# Mutations at the interface between a nanobody and a polysaccharide deacetylase

The target is a polysaccharide deacetylase from Cytophagales, and the sequence used may cover only one domain of the protein. The site is a mostly helical surface that mixes acidic, basic and aromatic side chains.

Target sequence: MFLHKTPTVIRWLYPQLKWTVPTDEKIIHLTFDDGPIPGITDFILDSLWEHQANATFFCVGDNLQKHPQIAKRAINEGHLLANHTYNHLNGWDTNTCEYLQNIEKCTEQLLQLGQKKKLLRPPYGKIRREQISRLKMEYDIIMWDVLSGDYSRKIDPQSCLQNSIKATRPGSIVLFHDNIKAEKNLKYTLPRYLQHFKRAGYQFKTL

Starting nanobody (VHH): DVQLVESGGGLVQPGGSLRLSCAASESDVSIYVMAWYRQGPGEQRELVAVIYSTGSITYADSVKGRFTISRDNAKNMVYLLMSNLRPEDTAVYYCNRGQGGPWGQGTQVTVSS

Folding the sequences together gives this model.
């Protein structure tokens, strides 16, 4: 069970994490976790191109190593790549030293691709306060206020779309996934979501 | 900088055919959106045909059924086969990878009786 909108109380408890980009302008910050993945990240990039939209990709370092040409396409087309750890580690199940080392390994990959902005999203949204304290010195730790639910087998594509639209506000950080589990819902939802907000006068910008 | 070189243009009679080529010397065309644009005399540049990285293809309404976009990944080439050409197809044709520009010199297609 998950919520499509992050509760305000959670944001209050963790003010050092970035949940939204406050603005009155019609701007949405689309974000994608877990890529690059052939066939899925390509689809996302095609959809963003068609709608003249830009986004931020929180990449798994292992996938960056395996698929550098997809990463290079994303950069060439004006998207931002960011850190999702090298091996998709769960911060609750990983000691702090190992967690930081894994993040740094992914950052080294991103630096080789010319990506100097230090944004991190913890896999599963799971990070301990000690890890936050250490990491906030170098990274903006990015969460979300809209969860599409694209990975869920319990939600159909139409509901994924409708609930994502309903939860979105100006300045929202919106979470989708470029992974196999999310592929069905993502491929239905993303193009329709983009079209909906472009018709409503929104811009899609990187973080 | 991305370098794409267009060729294959020329003078052709109405109803004729031409095949335009777009050569990419340093990039794998299979992972990008590849598109043909054209700009006629006194007109704005318009999108003609798109081949997406997934293989999906889109055409402008004015050319549907007459033009075919394709690519050859082994040769790193994108093609535009133009059939049943009309005088209104007269334009400089451009190949592009990404979100418009920088533009090359293009290849001139002139359809005249």
């Amino acid at each position: 069970m998950f919520l499509h909108k992050t509760p305000t109380v959670i944001r209050w408890l963790y003010p050092q994490l970035k949940w939204t980009v406050p603005t009155d302008e019609k701007i949405i910050h689309l974000t994608f976790d877990d890529g690059p993945i052939p066939g899925i990240t390509d689809f996302i990039l095609d959809s963003l191109w068609e709608h003249q939209a830009n986004a931020t990709f929180f990449c798994v370092g292992d996938n960056l190593q395996k698929h550098p040409q997809i990463a290079k396409r994303a950069i060439n087309e004006g998207h931002l790549l960011a850190n999702h750890t090298y091996n998709h580690l769960n911060g609750w199940d990983t000691n702090t030293c190992e967690y930081l080392q894994n993040i740094e390994k992914c950052t080294e990959q991103l630096l080789q691709l010319g990506q100097k902005k230090k944004l991190l999203r913890p896999p599963y949204g799971k990070i301990r306060r000690e890890q936050i304290s250490r990491l906030k010195m170098e990274y903006d730790i990015i969460m979300w206020d809209v969860l599409s639910g694209d990975y869920s087998r319990k939600i159909d594509p139409q509901s994924c779309l409708q609930n994502s639209i309903k939860a979105t506000r100006p300045g929202s950080i919106v979470l989708f996934h470029d992974n196999i589990k999310a592929e069905k819902n993502l491929k239905y939802t993303l193009p329709r979501y983009l079209q909906h907000f472009k018709r409503a006068g929104y811009q899609f910008k990187t973080l | 900088d991305v370098q794409l070189v267009e060729s294959g243009g020329g003078l052709v009679q109405p109803g004729g055919s031409l095949r335009l080529s777009c050569a990419a010397s340093e990039s794998d065309v299979s992972i990008y959106v590849m598109a043909w644009y054209r700009q006629g005399p006194g007109e704005q540049r318009e999108l003609v045909a798109v081949i997406y990285s997934t293989g999906s293809i889109t055409y402008a309404d004015s050319v549907k059924g007459r033009f075919t976009i394709s690519r050859d990944n082994a040769k790193n080439m994108v093609y535009l086969l133009m059939s049943n050409l009309r005088p209104e197809d007269t334009a400089v044709y451009y190949c592009n990878r990404g979100q418009g520009g920088p533009w090359g010199q293009g290849t001139q297609v002139t359809v005249s009786s």

All structures and outcomes here are computed predictions, with no experimental check. Numbering is sequential along each chain and follows no antibody scheme. Each step mutates the best design so far, called the parent, and is compared with it.

## Step 1: D28F and Y52F

The binder changes from D to F at position 28 in CDR1 and from Y to F at position 52 in CDR2. D28 has no steady target contact, while Y52 rests against target D46 and W49. The predicted effect on binding is unfavorable. The variant has no reliable pose, so the loss cannot be traced to either mutation, and the parent stays.

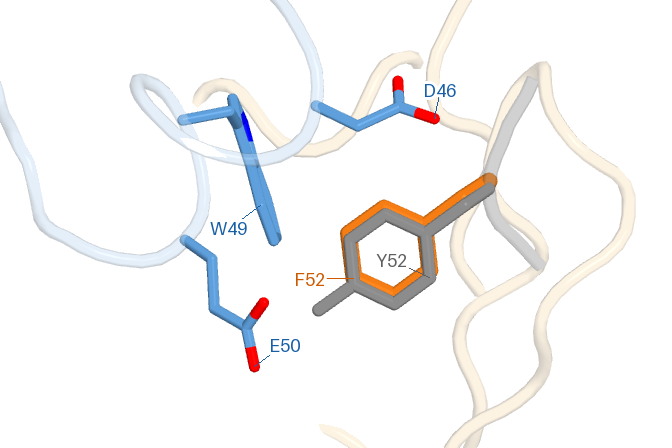
Y52F near target D46, W49 and E50, with the old side chain gray, the new one orange and target residues blue. In every panel, a dashed line is a polar contact in that particular model; some don't hold up in repeat predictions, and the text doesn't count them.

## Step 2: V33P and G98I

This step combines V to P at position 33 in CDR1 with G to I at position 98 in CDR3. V33 packs against target D46 and W49, and the backbone of G98 hydrogen-bonds to W49. The variant is predicted to be a weaker binder than the parent and cannot be placed with confidence. Both mutations restrict the backbone beside W49, but their effects are not separated here.

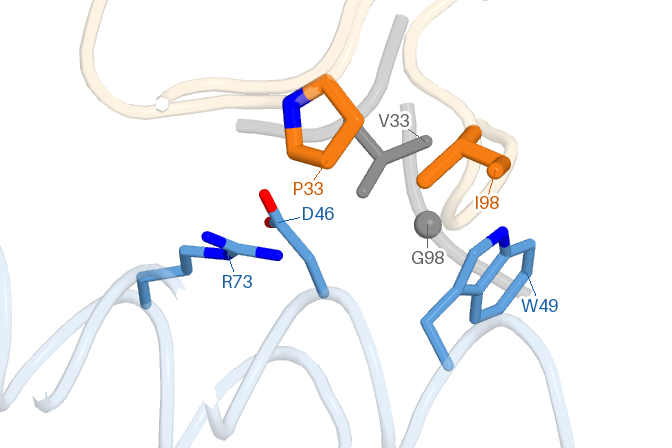
V33P and G98I with target D46, W49 and R73.

## Step 3: D28F

The mutation D to F at position 28, a site without steady target contact, is now made alone. The binder is expected to bind about as before, and the parent is retained. F28 also finds no steady partner, although binder I31 gains packing against target R73 and binder T54 another hydrogen bond to D46. This neutral result suggests that Y52F is behind the loss in step 1.

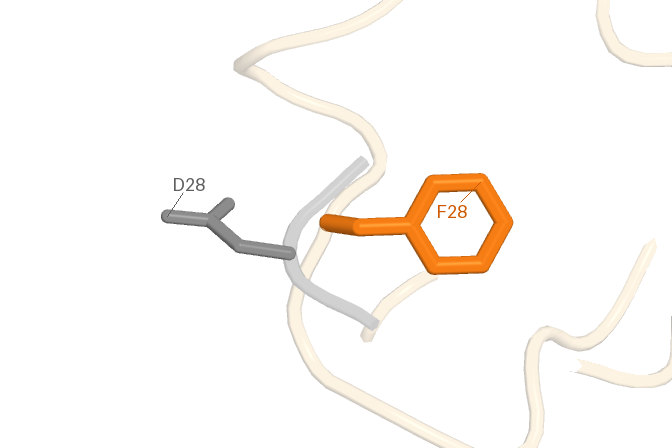
D28F, with no target residue close enough to be drawn.

## Step 4: Y52R and G98S

The mutations are Y to R at position 52 and G to S at position 98. The Y52 ring lies against target D46 and W49, and G98 bonds to W49 through its backbone. In silico, the pair should lower the predicted affinity. No dependable pose emerges; losing the aromatic packing is a plausible cause, though S98 may contribute.

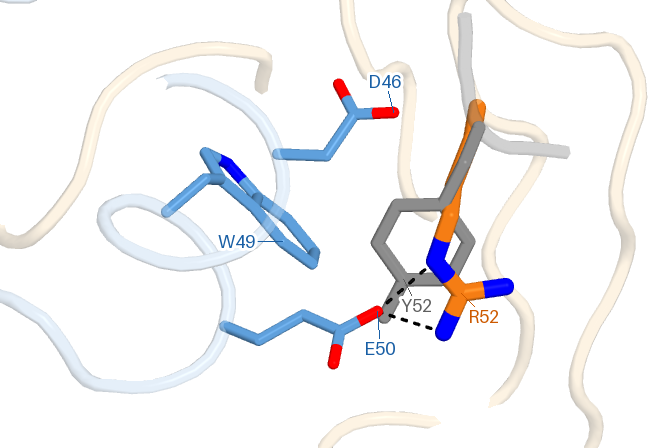
Y52R with target D46, W49 and E50.

## Step 5: I31V

In CDR1, I to V at position 31 shortens a side chain that packs against target Q69, on a residue whose backbone hydrogen-bonds to R73. This is predicted to leave the binder binding less tightly. Its placement becomes uncertain, perhaps because valine, one methylene shorter, reaches Q69 less well.

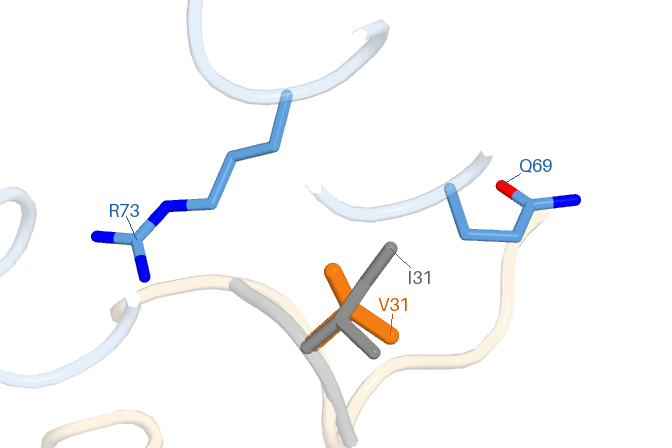
I31V with target Q69 and R73.

## Step 6: S53H

The mutation is S to H at position 53 in CDR2. S53 hydrogen-bonds to target D46 and R73, and its backbone also bonds to D46. The computed effect is unfavorable for binding, with no trustworthy pose. A small hydroxyl can fit between these opposite charges, whereas an imidazole ring is probably too bulky to keep the same geometry.

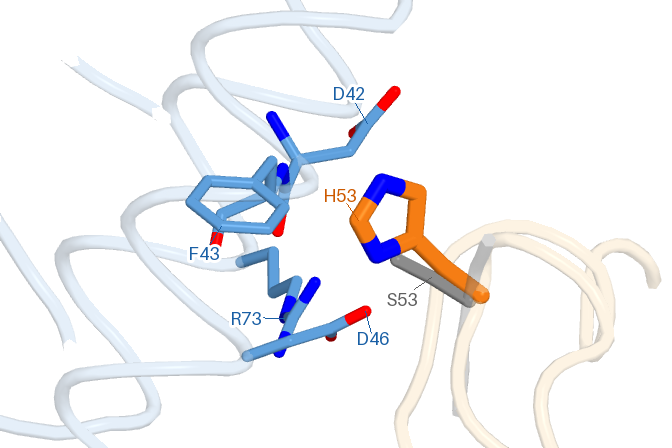
S53H laid onto the parent's pose, with target D42, F43, D46 and R73.

## Step 7: I31W and V33H

CDR1 receives I to W at position 31 and V to H at position 33. I31 contacts target Q69 and R73, and V33 contacts D46 and W49. Relative to the parent, the variant is a weaker predicted binder. It has no well-defined position on the target, possibly because two rings crowd a surface that accommodates smaller aliphatic groups. The starting design remains the parent.

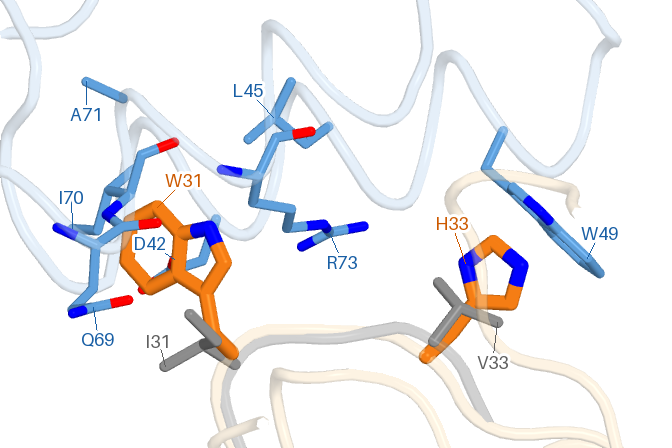
I31W and V33H laid onto the parent's pose, with target residues including W49, Q69 and R73.

## Step 8: T54L and S56R

CDR2 receives T to L at position 54 and S to R at position 56. T54 packs against target F43 and bonds to D46 through its backbone, while S56 has no steady contact. After these mutations, the binder is predicted to bind far more tightly, and the variant becomes the parent.

L54 keeps the backbone bond and packs against target G39, D42 and F43. R56 forms a salt bridge with E50, and binder I31 gains packing against R73. Wider nonpolar coverage and a complementary charge could both explain the gain, but this step cannot divide the credit.

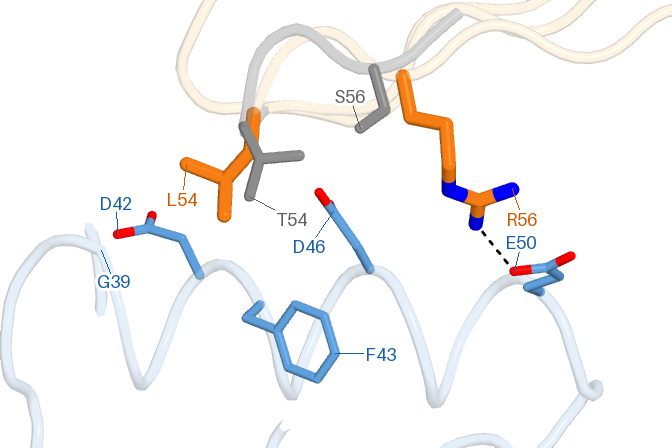
T54L and S56R with target G39, D42, F43, D46 and E50.

## Step 9: R97L and G98I

CDR3 receives R to L at position 97 and G to I at position 98. In the parent, R97 only grazes target N76 and E77, and G98 has slight contact with W49. In silico, the pair should lower the predicted affinity sharply, and it is dropped. No reliable pose is found. Such light contacts do not explain so large a loss, which may instead reflect an altered loop shape.

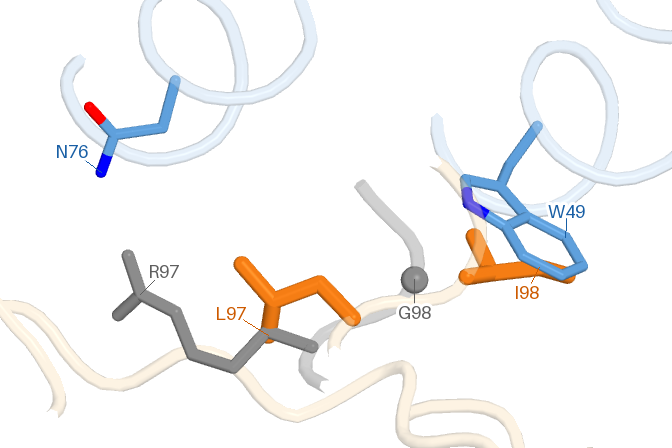
R97L and G98I laid onto the parent's pose, with target W49 and N76.

## Step 10: V33P

The mutation V to P at position 33 is made alone, replacing a side chain that rests on target D46 and W49. It is expected to leave the binder binding more tightly and is carried forward.

P33 packs against W49 and R73, and neighboring binder Y32 gains contact with target N76 and E77. The compact proline ring may suit this space while steadying CDR1. The result casts suspicion on G98I in step 2, although that step has a different parent.

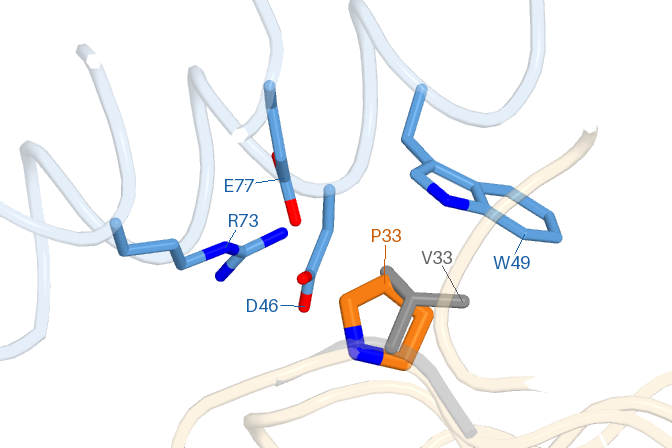
V33P with target D46, W49, R73 and E77.

## Step 11: P33W and G98P

The mutations are P to W at position 33 and G to P at position 98. P33 sits against target W49 and R73, while G98 only brushes W49. The predicted effect on binding is strongly unfavorable, and the parent stays. The variant cannot be placed reliably. Tryptophan is probably too large for position 33, and proline at 98 may also distort CDR3.

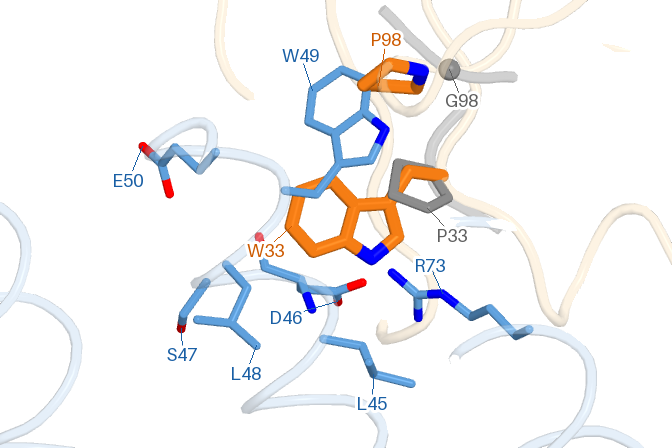
P33W and G98P laid onto the parent's pose, with target residues including D46, W49 and R73.

## Step 12: G98N and Q99P

CDR3 receives G to N at position 98 and Q to P at position 99. G98 has marginal contact with target W49, whereas Q99 packs against it and hydrogen-bonds to its backbone. The variant is predicted to be a stronger binder and becomes the parent.

N98 has no steady contact, and P99 keeps the packing on W49. The backbone of binder R97 gains a hydrogen bond to W49, while binder I31 loses its packing against R73. The pair may favor a loop shape that presents R97 to the target. Asparagine tolerates many of the backbone angles typical of glycine, which could distinguish it from I, S and P at 98, though none is tested alone.

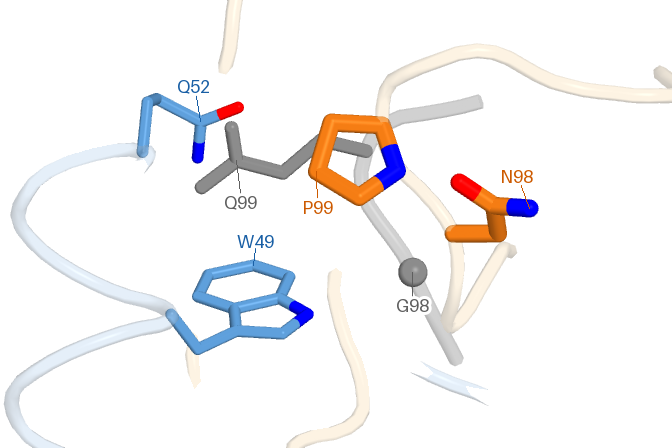
G98N and Q99P with target W49 and Q52.

## Step 13: Y52F and L54T

This step pairs Y to F at position 52 with L to T at position 54. Y52 now packs against target D46, W49 and E50, and L54 covers G39, D42 and F43. After these mutations, the binder is predicted to bind more loosely, and they are dropped.

F52 keeps the same packing partners. T54 retains the backbone bond to D46 and adds another hydrogen bond to it, but loses the leucine's packing. The extra bond apparently cannot offset the loss of that packing, the tyrosine hydroxyl, or both.

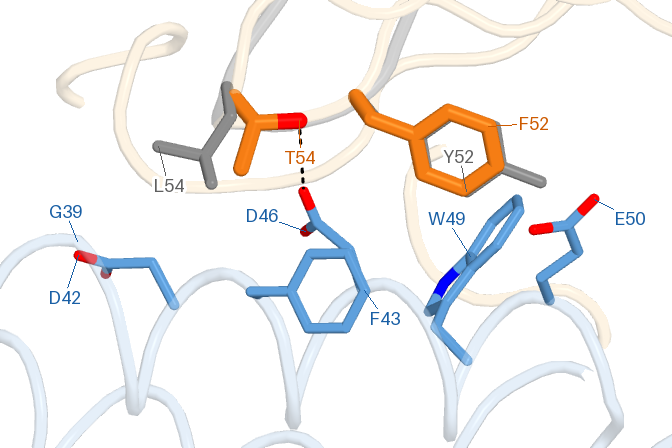
Y52F and L54T with target G39, D42, F43, D46, W49 and E50.

## Step 14: Y32R

The mutation is Y to R at position 32 in CDR1. Y32 packs against target R73 and hydrogen-bonds to N76. In silico, this should lower the predicted affinity, so the parent stays.

R32 packs against R73 and E77 and forms a salt bridge with E77. However, it loses the bond to N76 and brings a positive charge close to R73. Those costs plausibly outweigh the new ion pair.

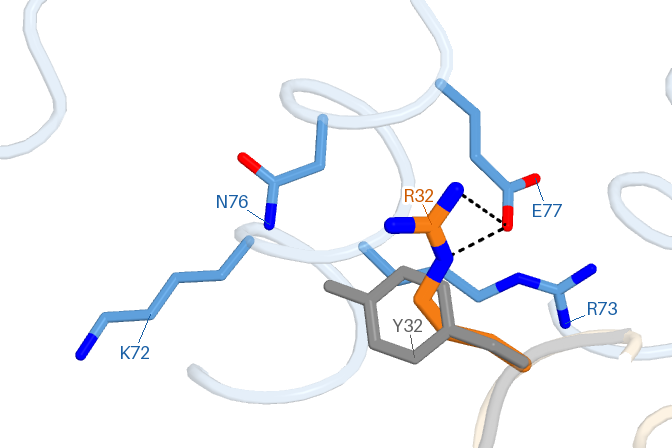
Y32R with target K72, R73, N76 and E77.

## Step 15: P33I and Y52F

The mutations are P to I at position 33 and Y to F at position 52. P33 contacts target W49 and R73, and Y52 contacts D46, W49 and E50. Together they are expected to leave the binder binding much less tightly, and neither is kept.

I33 packs against D46 and W49, as valine does, and gives up R73. F52 again keeps its partners. Losing the proline may matter, but every variant carrying F52 fares worse, hinting at a role for the hydroxyl that the contacts do not reveal.

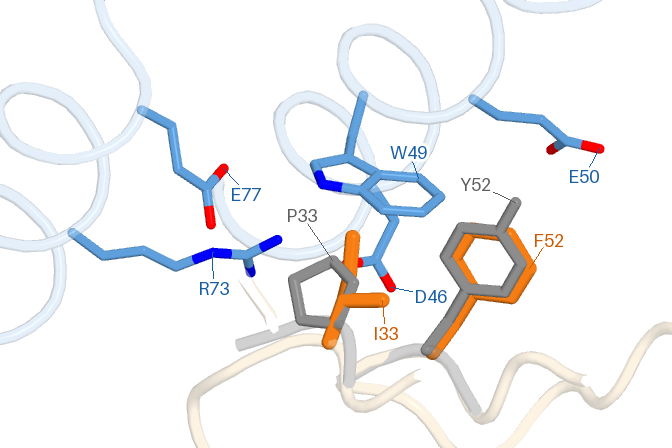
P33I and Y52F with target D46, W49, E50, R73 and E77.

## Step 16: Y52R and R56H

CDR2 receives Y to R at position 52 and R to H at position 56. Y52 lies against target D46, W49 and E50, and R56 forms the salt bridge with E50. The computed effect is strongly unfavorable for binding.

R52 takes over the salt bridge, while H56 has no steady contact. The ion pair is thus relocated and the ring's packing is lost, which probably accounts for much of the decline.

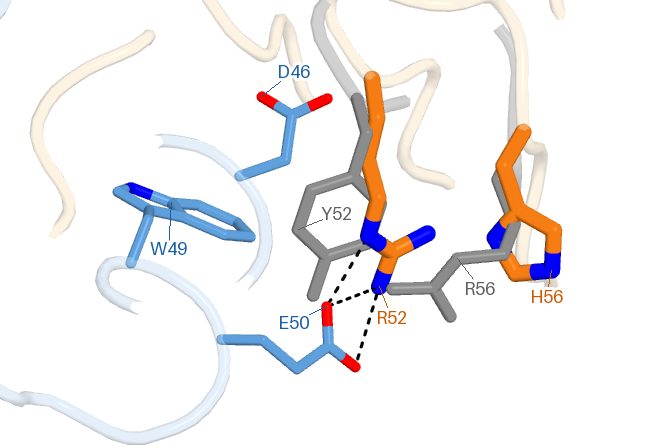
Y52R and R56H with target D46, W49 and E50.

## Final design and the target's preferences

The best design comes from step 12 and carries V33P, T54L, S56R, G98N and Q99P. It has a confidently modelled interface and is predicted to bind far better than the start.

Final sequence: DVQLVESGGGLVQPGGSLRLSCAASESDVSIYPMAWYRQGPGEQRELVAVIYSLGRITYADSVKGRFTISRDNAKNMVYLLMSNLRPEDTAVYYCNRNPGGPWGQGTQVTVSS

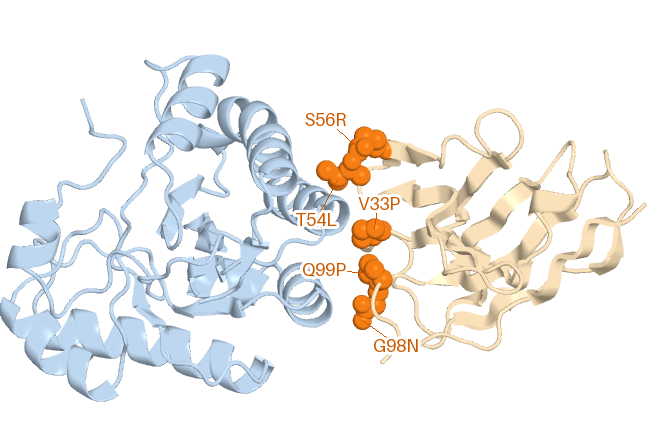
The final complex, with the target pale blue, the binder pale orange and side chains that differ from the start as orange spheres.

The predictions favor a binder that surrounds target W49, here with P33, A35, V50, Y52 and P99 and a backbone hydrogen bond from R97. In CDR2, they favor tyrosine at 52, a small hydroxyl at 53 between target D46 and R73, a nonpolar leucine at 54 over F43, and an arginine at 56 that reaches E50. In CDR1, they favor isoleucine at 31 against target Q69, tyrosine at 32 against R73 and N76, and a compact proline at 33. L54 and R56 are supported as a pair, as are N98 and P99.

The predictions disfavor shortening binder I31, adding a positive charge at 32 beside target R73, and placing a bulky ring at 53. From combined mutations, they also argue against large rings at 31 or 33, replacing Y52, and I, S or P at 98. A new salt bridge or hydrogen bond does not improve predicted binding in the variants that also give up established packing.